The target was an ABM domain-containing protein from Eubacteriales.

Target sequence: MLTWNVTYHTKPGQRTAFYEALTQLGVRENSLQEEGSVKYDYYFDAQDPNALLLVETWTEPALQEAHCQTELFARLQVLKVKYCADVTIDKFNY

Starting antibody Fv, numbered sequentially along each chain: VH: EVQLVQSGAEVKKPGSSVKVSCKASGYTFTDHDISWVRQAPGQGLEWMGEIDPKKGNTYYAQKFQGRVTITADESTSTAYMELSSLRSEDTAVYYCARVLSYWSGAMMYWGQGTLVTVSS VL: NFMLTQPHSVSESPGKTVTISCTRSSGYIASNPVQWYQQRPGSAPTTVIYRFADRPSGVPDRFSGSIDSSSNSASLTISGLKTEDEADYYCQSSNPSRDVTVFGGGTKLTVL

The predicted pose of the binder on its target:
């Protein structure tokens, strides 16, 4: 099992617009259809209005790597450039 | 002003080791990764590895795994790259670079370079 | 892992426009940010483009970056070429986990 806590540090005031763009791209729904996807959920940070957390869980590290090679992920990277100042990742294997 | 100042040129024998220093100033040392890149004469840029000085994590190119050790000393704001079992093919200019962010990977500030010559 | 392929050399006249390509061998070019570096002889590299198309402070707007998903490539475009633009140019990217960083082979730009 692999879990990534991906924190999107959005540009000031852009968190809601970023989340709406992710929703329109269908990132969560399509990522959950991929082999080995267990969890792909977004959380608004209660303290930082410019932080959006993604918790993604995969059965195997290789399947998360395959996710990063999809066209959907490539489109997601374009959204990250538009809306985010930084992205940080905490990785957990279990 | 962000500056990365590297140690001076070195001449080494095959089979020995070299340790190049990279002293950082003008920013909070632990806020940015330091990456190491070399360039053999007349050749392109080759990534060697990187250190996160806050967490102490290191990443090495597979080609150098087992020969390279990258370290950082927060108290002196200095990163180090040590390359062991030197060969003539290791003759190169060695650069340190400050990385903008983990996600971007952009090397926004570069040291002046350190020429390491390995001669038999 | 992947490779980034650049032309070995390009040349063009002052005042003209040149484009330098950077083609990714596997995966998608957009999967991780692409940077461009300029290196003049005897000098350390300097960043001219990062995050596909962003310019650092002090880099003139005649330098631009783009990507093309259909060719799986990034491009550096330099318009209004000047003789001081004569240099080697490298693209660079990483995999998303950042444990592999790759430079392109470099492109020598000659301004005739």
């Amino acid at each position: 099992m692999l879990t990534w806590n991906v924190t999107y540090h959005t540009k000031p005031g852009q968190r809601t617009a970023f989340y709406e763009a992710l929703t329109q791209l269908g990132v969560r729904e399509n990522s959950l259809q991929e082999e080995g996807s267990v969890k792909y959920d977004y959380y608004f940070d209660a303290q930082d209005p410019n932080a959006l957390l993604l918790v993604e869980t995969w059965t195997e590290p290789a399947l998360q790597e395959a996710h990063c090679q999809t066209e959907l992920f490539a489109r997601l990277q374009v959204l990250k450039v538009k809306y985010c100042a930084d992205v940080t990742i905490d990785k957990f294997n279990y | 002003e962000v500056q990365l100042v590297q140690s001076g040129a070195e001449v080494k024998k095959p089979g020995s080791s070299v340790k190049v220093s990279c002293k950082a100033s003008g920013y909070t040392f632990t806020d940015h990764d330091i990456s190491w890149v070399r360039q053999a004469p007349g050749q392109g840029l080759e990534w060697m590895g990187e250190i996160d000085p806050k967490k102490g994590n290191t990443y090495y190119a597979q080609k150098f795994q087992g020969r390279v050790t990258i370290t950082a000393d927060e108290s002196t704001s200095t990163a180090y790259m040590e390359l062991s079992s030197l060969r003539s093919e290791d003759t190169a200019v060695y650069y340190c670079a400050r990385v903008l962010s983990y996600w971007s990977g952009a090397m926004m500030y570069w040291g002046q370079g350190t020429l390491v010559t390995v001669s038999s | 892992n992947f490779m980034l392929t650049q032309p070995h050399s390009v040349s063009e006249s002052p005042g003209k426009t040149v484009t330098i390509s950077c083609t990714r061998s596997s995966g998608y070019i957009a999967s991780n940010p692409v940077q461009w570096y300029q290196q003049r002889p005897g000098s350390a590299p300097t960043t001219v483009i990062y995050r596909f198309a962003d310019r650092p402070s002090g880099v003139p707007d005649r330098f631009s970056g783009s990507i093309d998903s259909s060719s799986n490539s990034a491009s550096l475009t330099i318009s209004g070429l000047k003789t001081e633009d004569e240099a080697d140019y490298y693209c660079q990217s990483s995999n998303p986990s950042r444990d592999v960083t790759v430079f392109g082979g470099g492109t020598k730009l000659t301004v005739l």

All structures and binding effects described here, however plausible, were predicted and not measured.

The first step made the edit M107F in heavy-chain CDR-H3, where the methionine had no lasting contact with the target. Computed binding stayed about the same, and the starting design remained the template, the best design so far and the basis for the next edit. The phenylalanine did not engage the target either, which probably explained why exchanging one hydrophobic side chain for another mattered so little.

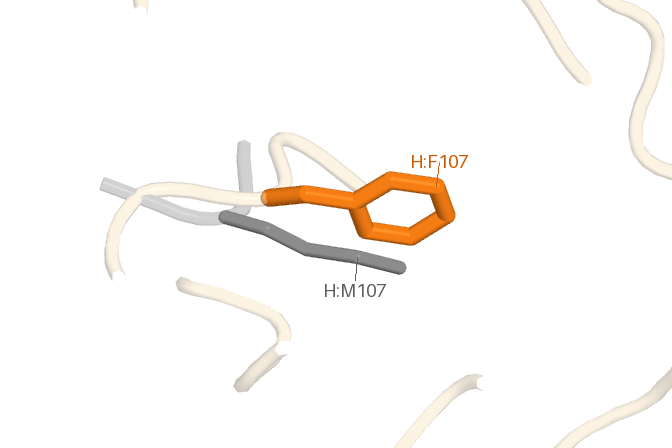
Heavy-chain M107F, with the old side chain in gray and the new one in orange; target residues, blue in the close-ups, were too distant to be drawn here. Here and below, any dashes link polar atoms that lie close in one sampled model; some don't hold up in repeat predictions, and the text doesn't count them.

Step 2 introduced light-chain R51W in CDR-L2, replacing an arginine that formed a hydrogen bond to the backbone of target A85. The variant ranked lower than the template and was dropped. It could not be placed reliably on the target, so its contacts were unknown. Arginine carries hydrogen-bond donors at the end of a long, flexible chain, and a rigid indole ring probably could not reach the target backbone in the same way.

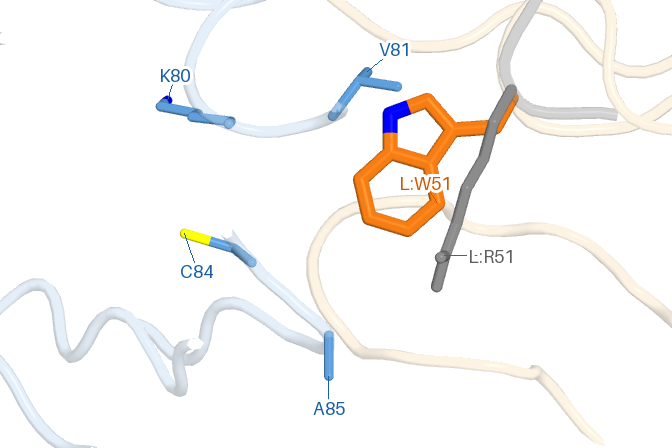
Light-chain R51W, shown with target K80, V81, C84 and A85.

In step 3, light-chain R51M changed the same arginine, the partner of the target A85 backbone. By the model, this design was less likely to bind, and the arginine stayed. Again no dependable bound structure emerged. Methionine is long and flexible but has neither a charge nor a side-chain donor, which suggested that the polar tip of the arginine mattered, and that reach alone was insufficient.

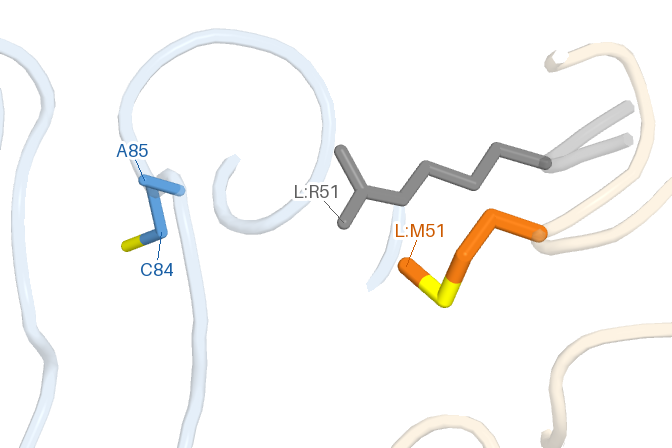
Light-chain R51M, shown with target C84 and A85.

Step 4 moved to the adjacent CDR-L2 residue with light-chain F52A. The phenylalanine had rested against target V81. Computed binding went down, leaving the template unchanged. The position of the variant on the target was too uncertain for contacts to be assigned, but a methyl group would be expected to cover much less of the hydrophobic valine than the ring had.

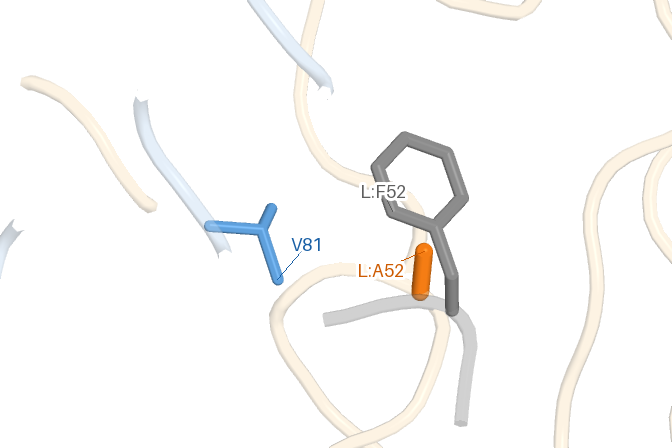
Light-chain F52A, shown with target V81.

The edit in step 5 was light-chain S94K, at a CDR-L3 serine with no consistent target contact. This design ranked far higher and became the template. The lysine made no consistent contact of its own, but the interface shifted elsewhere. New hydrogen bonds linked heavy-chain S101 to target D86, heavy-chain W103 to target Q77, and light-chain R51 to the backbone of target V81, while light-chain P96 lost its packing against target C68. The benefit therefore appeared to be indirect, perhaps through a change in loop shape or in how the Fv sat on the target, although the contacts did not reveal how the lysine brought this about.

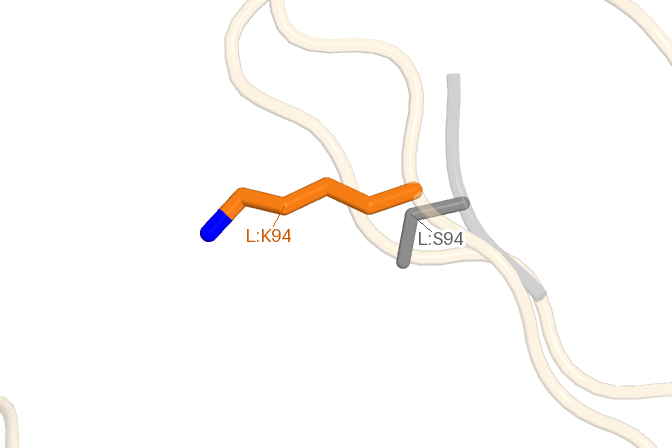
Light-chain S94K, with no target residue near enough to be drawn.

Step 6 tested light-chain S97A, also in CDR-L3. In the new template, this serine was hydrogen-bonded to target Q64 and lay against target E65. The model judged the variant less likely to bind, so the serine was retained. Alanine still touched E65 but could not bond to Q64. The hydrogen bonds from light-chain S31 to the backbone of target C68 and from light-chain R51 to that of target V81 also disappeared. Removing the hydroxyl probably cost a polar contact that helped hold the surrounding interface in register.

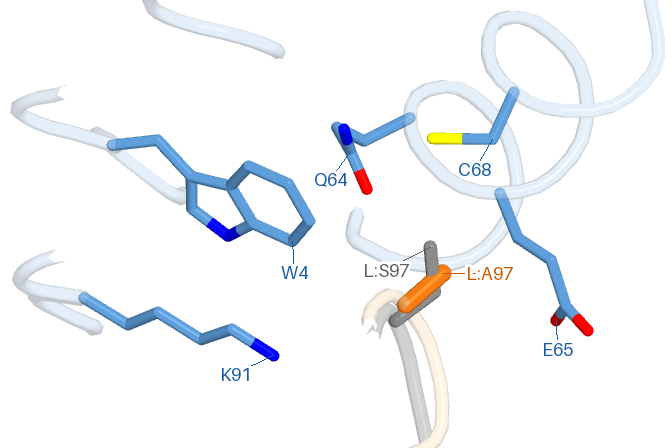
Light-chain S97A, shown with target W4, Q64, E65, C68 and K91.

Step 7 made light-chain P96I, at a CDR-L3 proline whose backbone formed a hydrogen bond with target K91. Computed binding went up, and the edit was carried forward alongside S94K. The isoleucine preserved the backbone bond and added packing against target W4 and I89. Its branched aliphatic side chain seemed well suited to these hydrophobic strand residues, which the compact proline ring had not engaged.

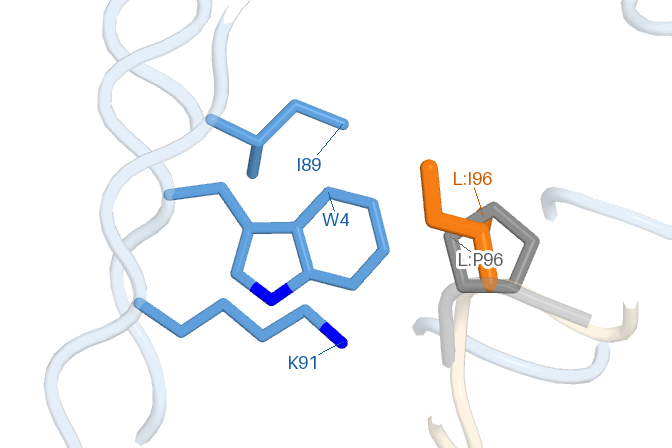
Light-chain P96I, shown with target W4, I89 and K91.

In step 8, light-chain P33L replaced a CDR-L1 proline that had no regular contact with the target. The resulting design was far more likely to bind, by the model, and took over as the template. The leucine only grazed target V81. Elsewhere, heavy-chain W103 gained packing against target D86, and light-chain I96 lost its contact with target I89. These modest changes did not account for so large an effect. Releasing the backbone constraint of proline may have let the loops settle more favorably.

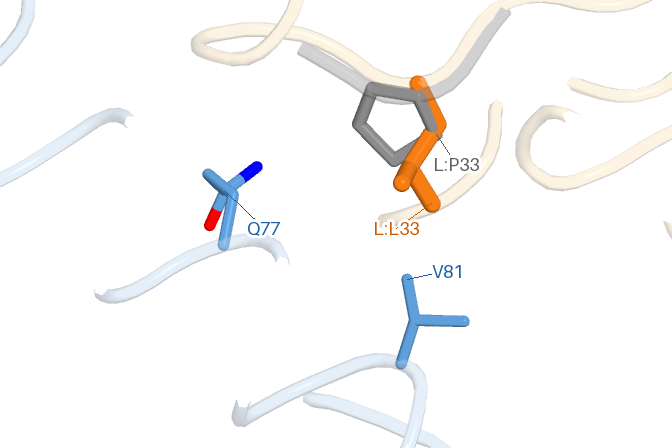
Light-chain P33L, shown with target Q77 and V81.

Step 9 returned to the serine that bonded to target Q64 and touched target E65, this time with light-chain S97H. The variant ranked lower and was not kept. Histidine maintained the hydrogen bond and packed against target W4, Q64, E65 and C68, and the backbone of light-chain Y28 gained a bond to target Q69. However, packing was lost between heavy-chain Y102 and target I89, light-chain Y28 and target A74, and light-chain R98 and target E65. The ring apparently made room for itself at the expense of other parts of the interface, so more local contact did not mean a better overall fit.

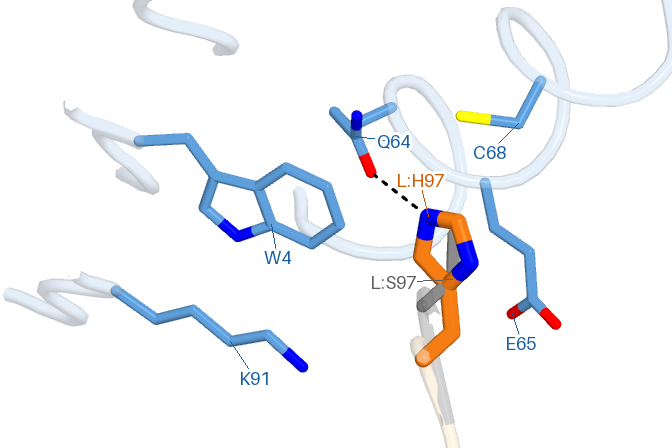
Light-chain S97H, shown with target W4, Q64, E65, C68 and K91.

Light-chain A30M, in step 10, lengthened a CDR-L1 side chain that sat against target A74. The ranking hardly moved, and the template kept its alanine. Methionine still packed on A74, and its backbone formed a hydrogen bond to target Q77. Light-chain S31 and the backbone of light-chain Y28 gained bonds to target Q69, while Y28 came away from A74. This helical surface seemed to accommodate the longer side chain by rearranging contacts, with no net advantage.

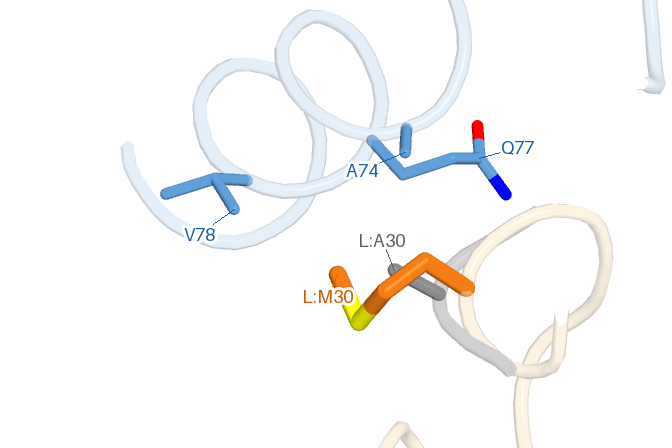
Light-chain A30M, shown with target A74, Q77 and V78.

Step 11 examined light-chain R51Y. By this stage, the arginine formed hydrogen bonds to the backbone of target V81, C84 and A85. Computed binding fell, and the edit was discarded. Tyrosine packed against V81 but made none of those bonds. Heavy-chain S101 also lost its bond to target D86, although light-chain S97 gained a contact with target W4. Together with the tryptophan and methionine results, this suggested that the backbone carbonyls where the target passed from helix to strand were better matched by a guanidinium group than by aromatic or hydrophobic bulk.

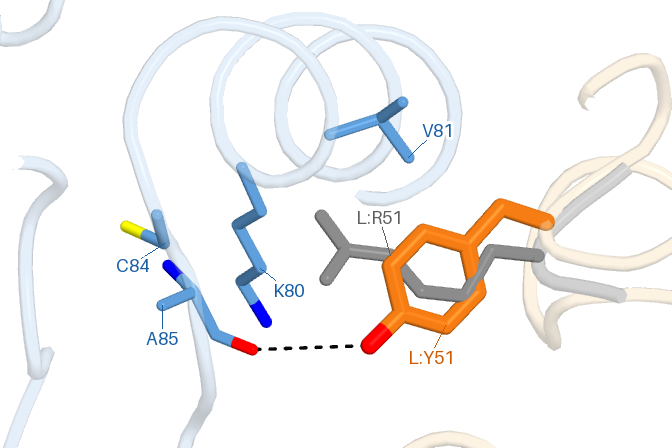
Light-chain R51Y, shown with target K80, V81, C84 and A85.

In step 12, the edit was heavy-chain P53I, at a CDR-H2 proline without a stable target contact. The design was about as likely to bind as before, by the model, and the template stood. Isoleucine likewise stayed clear of the target. Nearby heavy-chain K55 gained a hydrogen bond to the backbone of target I89, which apparently added little.

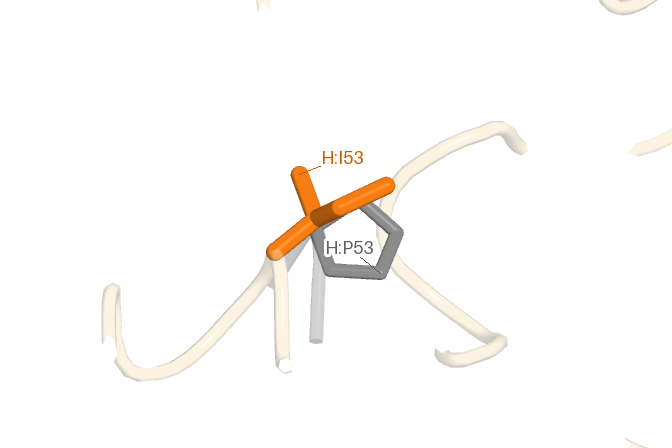
Heavy-chain P53I, with no target residue near enough to be drawn.

Step 13 applied light-chain S97N to the serine that contacted target Q64 and E65. This variant ranked roughly level with the template and was not adopted. Asparagine kept both the hydrogen bond to Q64 and the packing on E65, and it also touched target C68. Being fairly small, neutral and polar, it could probably do the work of serine without displacing its neighbors.

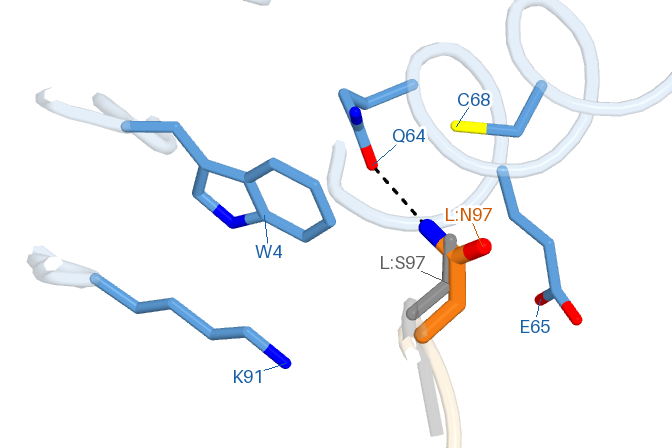
Light-chain S97N, shown with target W4, Q64, E65, C68 and K91.

With light-chain S97R, step 14 placed a long, positively charged side chain where serine had bonded to target Q64 and lain against target E65. Computed binding dropped sharply, and serine stayed in the template. Arginine retained both local contacts but formed no salt bridge with E65. Meanwhile, heavy-chain K55 lost its salt bridge to target D90, heavy-chain S101 its hydrogen bond to target D86, and heavy-chain Y102 its packing on target I89. Light-chain R51 also came close to the like charge of target K11. As with histidine, a large residue here probably shifted the Fv, and keeping the Q64 bond did not compensate.

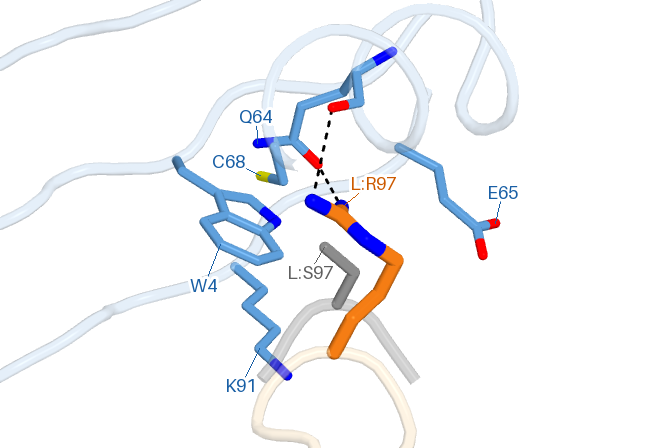
Light-chain S97R, shown with target W4, Q64, E65, C68 and K91.

Step 15 made light-chain R98A in CDR-L3, where the arginine both packed against target E65 and formed a salt bridge with it. The design ranked lower, so the template was left as it was. Alanine had no persistent target contact, and light-chain R51 again approached the positively charged target K11. Loss of the charge pair with E65 was the simplest explanation, possibly compounded by that repulsion.

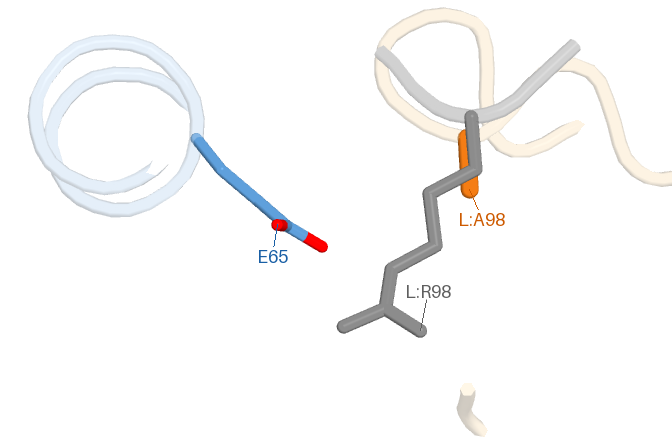
Light-chain R98A, shown with target E65.

The best design overall was the template established in step 8, which carried light-chain P33L, S94K and P96I with an unchanged heavy chain. It ranked far higher than the starting design, and its interface was predicted with confidence.

Final Fv sequence: VH: EVQLVQSGAEVKKPGSSVKVSCKASGYTFTDHDISWVRQAPGQGLEWMGEIDPKKGNTYYAQKFQGRVTITADESTSTAYMELSSLRSEDTAVYYCARVLSYWSGAMMYWGQGTLVTVSS VL: NFMLTQPHSVSESPGKTVTISCTRSSGYIASNLVQWYQQRPGSAPTTVIYRFADRPSGVPDRFSGSIDSSSNSASLTISGLKTEDEADYYCQSKNISRDVTVFGGGTKLTVL

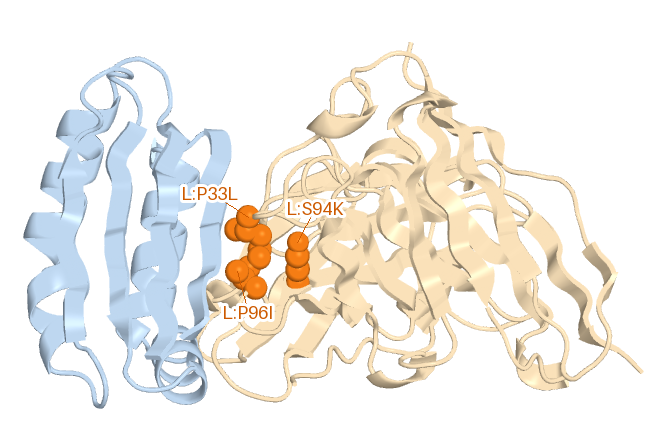
The whole final complex, with the target in pale blue, the binder in pale orange and the side chains that differed from the start as orange spheres.

Taken together, the predictions favored a binder that spanned both the helical surface from target Q64 to V81 and the strand residues from target A85 to K91. In CDR-L2, they favored arginine at light-chain 51 to bond with the backbone of target V81, C84 and A85, and a large hydrophobic side chain, here phenylalanine, at light-chain 52 to cover V81. In CDR-L3, they favored isoleucine at light-chain 96 against target W4, a small neutral hydrogen-bonding residue (serine or asparagine) at light-chain 97 for target Q64, and arginine at light-chain 98 to pair with target E65. The largest predicted gains came from lysine at light-chain 94 and leucine at light-chain 33, which had little or no target contact and presumably supported the interface indirectly.

Other contacts in the final model were not tested by direct edits. Along the target strand, heavy-chain K55 paired with D90, heavy-chain S101 bonded to D86, heavy-chain Y102 met I89 and K91, and light-chain D99 formed a salt bridge with K91. Heavy-chain W103 lay across target K80, V81, D86 and V87, while light-chain Y28, A30 and S31 covered the stretch from target C68 to Q77. The predictions favored keeping this broad footprint intact and avoiding aromatic or hydrophobic replacements at light-chain 51, truncation to alanine at light-chain 52, 97 or 98, and large side chains at light-chain 97, especially arginine.